The target was a DUF1579 domain-containing protein from Planctomycetia, with the sequence: MNIKGRMLGLVLLSCSVGSTAVAQMATPSAEHKNLAAEVGVWDANLQMWMAPDAPPMPSKGVETNKMMGDFWIISEFKSDMGGMTFTGHGQHGYDPAKKKYVGTWIDSMSPYLSTQEGEFDAKSNTLTLLATGRNMMTGEIEKSKMVSKYIDENTKVFEIYMPVEGEEGKWWKSLQIDYKRRAKSDAKLQ

The starting design was a 63-residue helical minibinder: MEKLTLEELKELSKGFNPSAMSIIYQMIRKGKYEAALKILRAYANDPQSEKFKKKLAAIIKEQ

Predicted starting complex, target first:
Amino acid sequence: MNIKGRMLGLVLLSCSVGSTAVAQMATPSAEHKNLAAEVGVWDANLQMWMAPDAPPMPSKGVETNKMMGDFWIISEFKSDMGGMTFTGHGQHGYDPAKKKYVGTWIDSMSPYLSTQEGEFDAKSNTLTLLATGRNMMTGEIEKSKMVSKYIDENTKVFEIYMPVEGEEGKWWKSLQIDYKRRAKSDAKLQ
Amino acid sequence: MEKLTLEELKELSKGFNPSAMSIIYQMIRKGKYEAALKILRAYANDPQSEKFKKKLAAIIKEQ
């Protein structure tokens, strides 16, 4: 009996677990299914701070969110800011390999793409994303923190925080959006 | 009346909200200069905007 051939055969028997990865990749997770809560037309009340020590500037907008298949929310945002039309487009999902929510953002006021990733805290019902983009004025890499608080099925609050210049670990709120889901009858009006 | 240059606006933008500054820059670039200045002056006159007020006042004086 050849003992070397049996040892080689035993090594080959250990390779039997490939099929679960394919099923995981093809099936939406609970996090993907939860993206459907974003679907709809949302009225937005914006508050934008120019600086930490200043009062916010108010404006209004509308966000329209639709599912693309089972894995992604596609966002379209529009507002009037100082007589200028602002438009934005976002793509938001969940990466099951990273176990993180992921997203992208582009808008009509910047040539730079923003990327985001982060985690949901079920105790506070809050999604926190760390965003990486570039300052449109300087082209330098810019980090921000995006916080979404889900109040109920028809109400959410979105906040953007910027680092305090020269003060490590300190943040200031630069944007707040109070969202209300538009009623179905209003959403069909043009 | 003299227009704010891109370089002056970049200096003003340091330490401020880049999204707000981007909106003002696009207004200036698209010929909405007086509307952009009106926003900047209103913000500079707010008592809570001391750092921004000083920067803007220096630039406006040179106009």
């Amino acid at each position: 009996m050849n003992i070397k051939g049996r040892m080689l055969g035993l090594v080959l028997l250990s390779c039997s677990v490939g099929s679960t990865a394919v099923a995981q990749m093809a099936t939406p997770s609970a996090e993907h299914k939860n993206l459907a809560a974003e679907v709809g037309v949302w009225d937005a009340n914006l508050q934008m701070w120019m600086a930490p020590d200043a009062p916010p500037m108010p404006s209004k907008g509308v966000e329209t969110n639709k599912m693309m298949g089972d894995f992604w929310i596609i966002s379209e945002f529009k507002s009037d800011m100082g007589g200028m039309t602002f438009t934005g487009h976002g793509q938001h999902g969940y990466d099951p390999a990273k176990k993180k929510y992921v997203g992208t953002w582009i808008d009509s006021m910047s040539p730079y793409l923003s990327t985001q990733e982060g985690e949901f805290d079920a105790k506070s019902n809050t999604l926190t994303l760390l965003a990486t983009g570039r300052n449109m004025m300087t082209g330098e890499i810019e980090k921000s923190k995006m916080v979404s608080k889900y109040i109920d099925e028809n109400t959410k609050v979105f906040e953007i925080y910027m680092p305090v210049e020269g003060e490590e670990g300190k943040w200031w709120k630069s944007l707040q959006i109070d969202y209300k889901r538009r009623a179905k009858s209003d959403a069909k009006l043009q | 009346m003299e227009k704010l240059t891109l370089e002056e606006l970049k200096e003003l933008s340091k330490g401020f909200n880049p999204s707000a500054m981007s909106i003002i820059y696009q207004m200036i670039r698209k010929g909405k200069y007086e509307a952009a200045l009106k926003i900047l002056r209103a913000y500079a006159n707010d008592p809570q905007s001391e750092k921004f007020k000083k920067k803007l006042a220096a630039i406006i004086k040179e106009q």

The site was rich in methionine, with target M48, M57, M81, M84 and M162 on strands and M50, M109, M136 and M137 in loops. The binder's second helix lay across much of this surface. In the preceding loop, binder N17 hydrogen-bonded to the backbone of target W49, M50 and S174. All structures and binding outcomes described here were computed, and none was measured.

The first design combined K10M, Q26F and Y43S. Binder K10 had grazed target M137, Q26 had rested against M109, and Y43, in the third helix, had contacted M50, A54 and M57 while hydrogen-bonding to the M50 backbone. The variant's predicted binding paralleled that of the starting design, which remained the incumbent. M10 reached target T138 and F26 added M84, whereas S43 kept only its packing with M50, so gains may have offset losses.

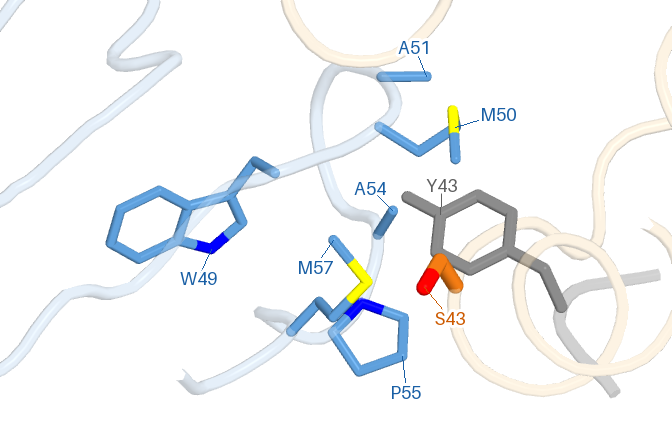
Y43S near target M50, A54 and M57, with the old side chain gray, the new one orange and target residues blue. The close-ups each come from a single predicted structure, whose polar contacts are dashed; the text follows the consensus of the predictions, so the two can differ.

The next design carried L6V, F16L and M21R. Binder F16, a loop residue, had lain against target M50 and A51; L6 had brushed M137, and M21 both M50 and M137. This sequence was predicted to bind far more loosely, and no reliable placement emerged. A charged arginine beside nonpolar methionines was a plausible cause, although it was not tested alone.

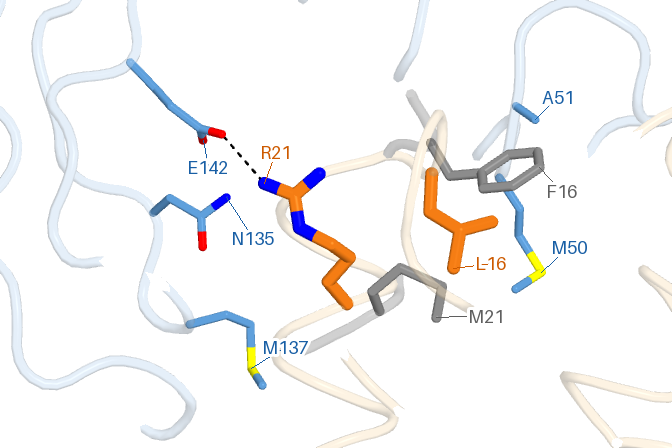
F16L and M21R with target M50, A51 and M137.

S13R, Q26R and Q48D altered a first-helix serine touching target M137, the glutamine against M109, and a fourth-helix glutamine skimming D53, A54 and P55. Together they were predicted to be highly detrimental to binding. The bound arrangement was uncertain, but both arginines may have brought charge to a surface poorly able to accommodate it.

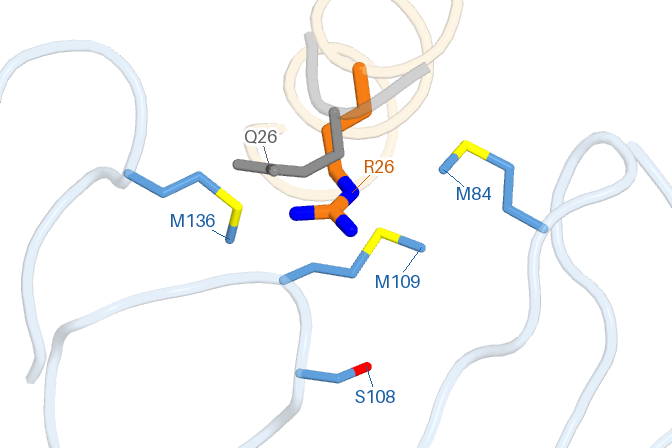
Q26R with target M84, M109 and M136.

Another design introduced S13L, P18N and I24W. Binder S13 had contacted target M137, P18 had met N135 and M162 from the start of the second helix, and I24 had scarcely reached M50. In modelled binding the variant underperformed the incumbent, and its contacts could not be assigned. Removing the proline perhaps cost both nonpolar packing and backbone rigidity, though either bulkier replacement could also have interfered.

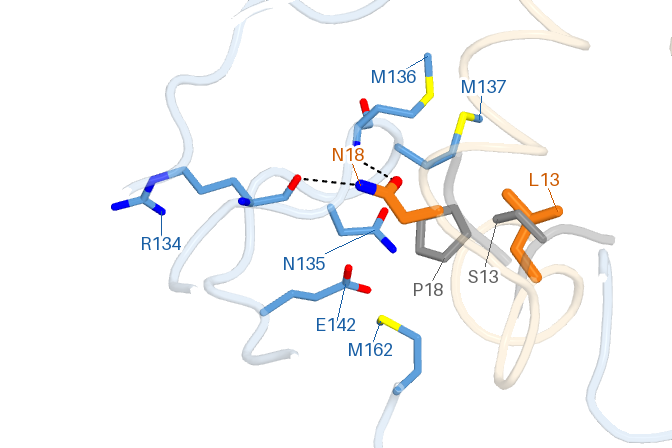
P18N and S13L with target N135, M137 and M162.

N17L, Y43L and E50R replaced both binder residues that hydrogen-bonded to the backbone around target M50, along with a glutamate marginally touching D53. The resulting sequence was expected to bind much more loosely and could not be placed with confidence. Leucine has no side-chain hydrogen-bonding group. Since the first design had tolerated losing Y43, suspicion fell mainly on the loss of N17.

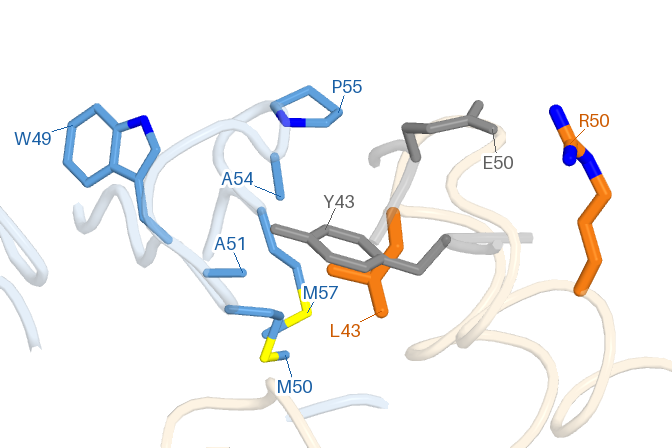
Y43L and E50R with target M50, A54 and M57.

K10R alone changed the first-helix lysine that grazed target M137. The edit was predicted to be neutral for binding and was not retained. Arginine packed against M137 and hydrogen-bonded to its backbone, but binder Y25 lost target M136, possibly cancelling the gain.

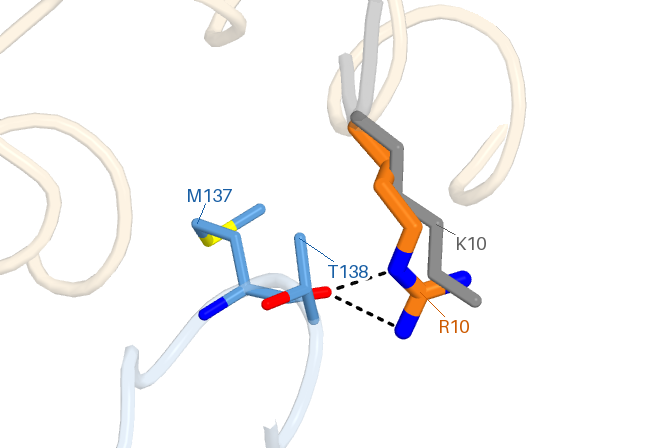
K10R with target M137 and T138.

F16I, Y25I and Q48D followed. The binder's phenylalanine had contacted target M50 and A51, its tyrosine M136, and its glutamine, faintly, D53 through P55. Computed binding matched the incumbent's, so the starting design stayed. I16 only brushed target M50, and neither I25 nor D48 held a persistent contact. A new salt bridge between binder K10 and target E140 may have compensated for the reduced packing.

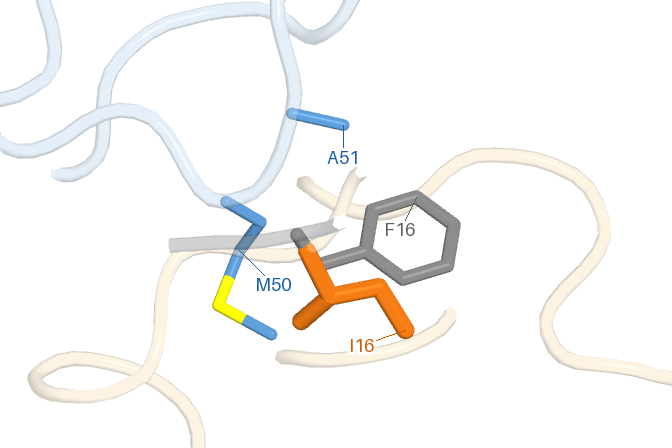
F16I with target M50 and A51.

F16M edited the same loop position over target M50 and A51, this time alone. The sequence was predicted to bind more tightly and became the incumbent. M16 retained target M50, binder I24 gained it, and Y43 exchanged target A54 for P56 and P58, while binder D46 and F52 lost their contacts. The flexible, unbranched methionine probably allowed neighbouring parts of the binder to settle differently against this target loop.

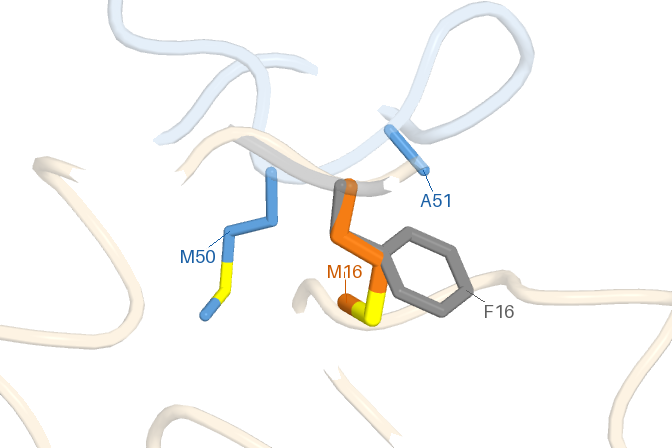
F16M with target M50 and A51.

On that background, S22T changed a second-helix serine that touched target M136 and now hydrogen-bonded to the M109 backbone. Its predicted effect was neutral, and it was set aside. Threonine packed against both methionines without that hydrogen bond, which binder Q26 supplied instead. The interactions appeared to have been redistributed with little net gain.

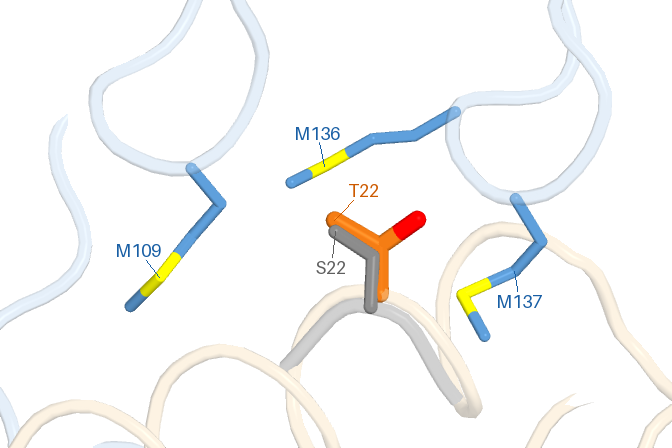
S22T with target M109, M136 and M137.

S22N replaced the same serine, accompanied by K30R, at a lysine lying against target M84, and A42K, at an alanine just reaching P55. In predicted binding this variant outperformed the incumbent, and all three edits were carried forward. Each new side chain reproduced its predecessor's contacts, while binder Q26 moved from target M109 to M84, and binder S13 and K32 lost their packing. These contacts did not explain the improvement or identify the responsible edit.

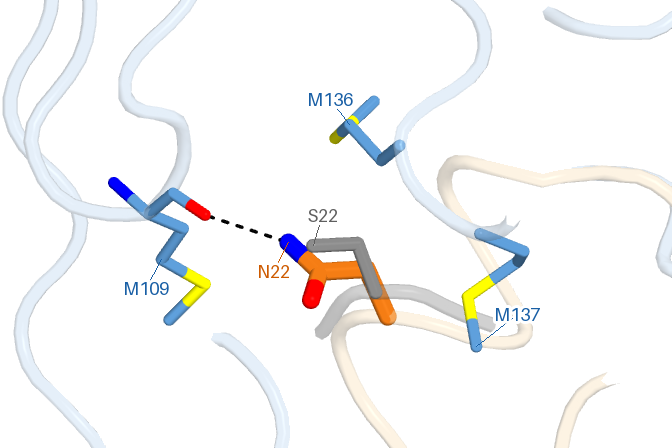
S22N with target M109, M136 and M137.

Q26H then replaced the second-helix glutamine resting on target M84. The sequence was modelled as binding with much the same tightness, leaving the incumbent in place. Histidine kept M84, added M109 and hydrogen-bonded to the M109 backbone. Its ring offered both a packing face and polar nitrogens, yet the extra contacts brought no evident advantage.

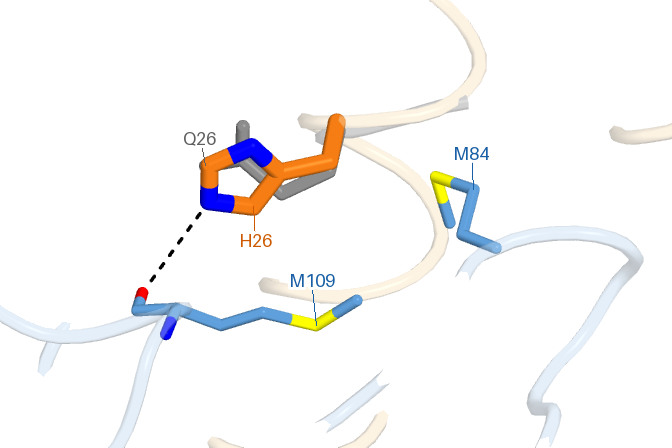
Q26H with target M84 and M109.

The next edits were L9V, M21R and N45D. Binder L9 had leaned on target M137, M21 had spanned M50 and M137, and N45 had skimmed A54 and P55. The combination was predicted to be strongly detrimental. V9 and D45 made no lasting contact, and R21 kept only M137. Nearby, binder N17 lost its bond to target S174, P18 lost M162 and A20 lost M48. Both designs containing M21R had thus fared badly, suggesting, without isolating the edit, that arginine disturbed this nonpolar region.

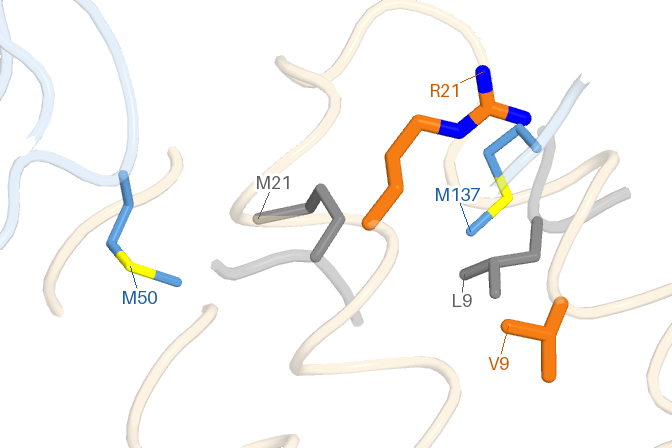
M21R and L9V with target M50 and M137.

M16V, N17F and N22F changed the methionine on target M50, the asparagine bonded to the W49, M50 and S174 backbone, and the asparagine bonded to M109 and touching M136. The variant's computed binding fell far below the incumbent's. V16 hardly reached M50. F17 packed against target M48, M162 and S174 and kept the main-chain bond to M50, while F22 contacted M109 and M136. The added packing apparently could not replace the side-chain hydrogen bonds, particularly those of N17, since S22T had surrendered the bond at position 22 without penalty.

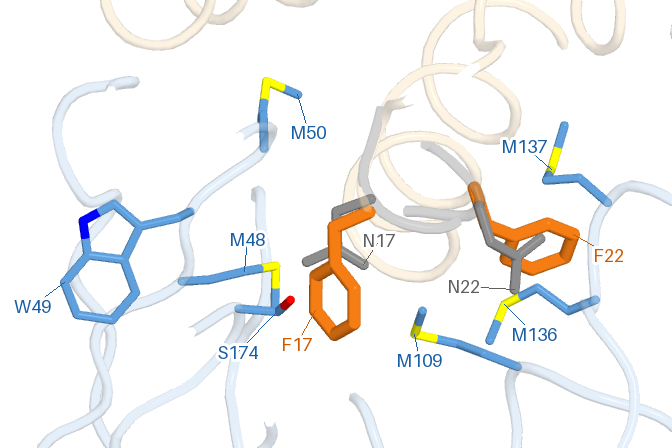
N17F and N22F with target W49, M50, M109, M136 and S174.

M16Y, K42L and Y43I were applied together. Binder M16 had touched target M50, K42 had grazed P55, and Y43 had covered M50, P56, M57 and P58. This sequence was predicted to bind more loosely. Y16 and L42 preserved the earlier contacts, but I43 missed both prolines, and binder N17 again lost its bond to target S174. Aromatic rings pack well against proline, so Y43 may have mattered more here than in the starting design, where it had not engaged P56 or P58.

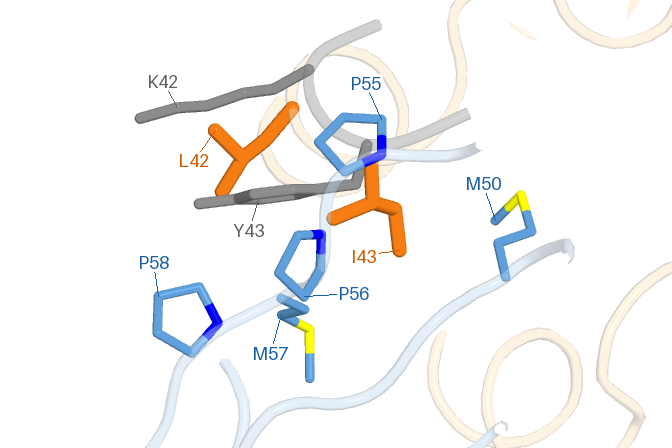
Y43I and K42L with target M50, P55, P56, M57 and P58.

K10A, S19G and Q26H altered a lysine now lying on target M137, a second-helix serine brushing M136, and the glutamine against M84. Applied to the incumbent, they were predicted to be beneficial and were retained. H26 packed against target M109 and hydrogen-bonded to its backbone, while A10 and G19 made little or no contact. Binder L6, P18 and Y25 gained target M137, E142 and M136, respectively, although some neighbouring contacts were lost. Because Q26H alone had been neutral, the smaller residues probably contributed, perhaps by letting the helices reseat.

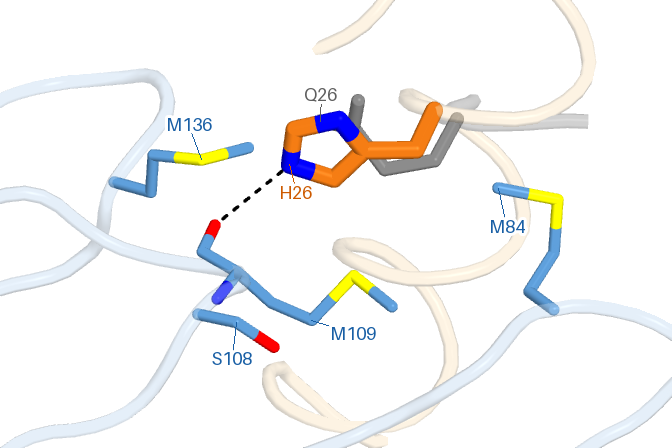
Q26H with target M84, S108, M109 and M136.

This design, carrying K10A, F16M, S19G, S22N, Q26H, K30R and A42K, was the best overall, with a confidently modelled interface and far better predicted binding than the start. Its sequence was: MEKLTLEELAELSKGMNPGAMNIIYHMIRRGKYEAALKILRKYANDPQSEKFKKKLAAIIKEQ

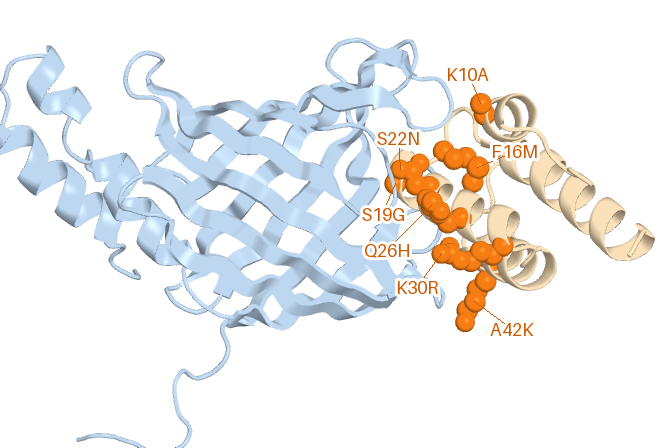
The final complex, with the target pale blue, the binder pale orange and side chains differing from the start as orange spheres.

Overall, the predictions favored nonpolar packing over the target's methionines, secured by hydrogen bonds to its backbone. Binder N17 appeared to be the main polar anchor, although it was never edited alone. Beside it, methionine at position 16, against target M50, was the only improvement shown by a single edit. Along the second helix, P18, A20, I23 and M27 supplied nonpolar surface for target M162, M48, M81 and M84, while the aromatic Y43 in the third helix covered target M50 and P56 through P58. The best design also had asparagine at 22 against target M136, histidine at 26 against M109, arginine at 30 against M84, and small residues at 10 and 19, all favored only in combination.

The predictions disfavored designs that put a hydrophobic residue in place of N17, removed P18, or brought arginine to positions 13, 21 or 26, though each of these edits came with others. Arginine was tolerated at 10 and 30, so the effect of charge seemed to depend on location. Additional contacts did not by themselves improve predicted binding, and the favored designs all kept the hydrogen bonds of N17 intact.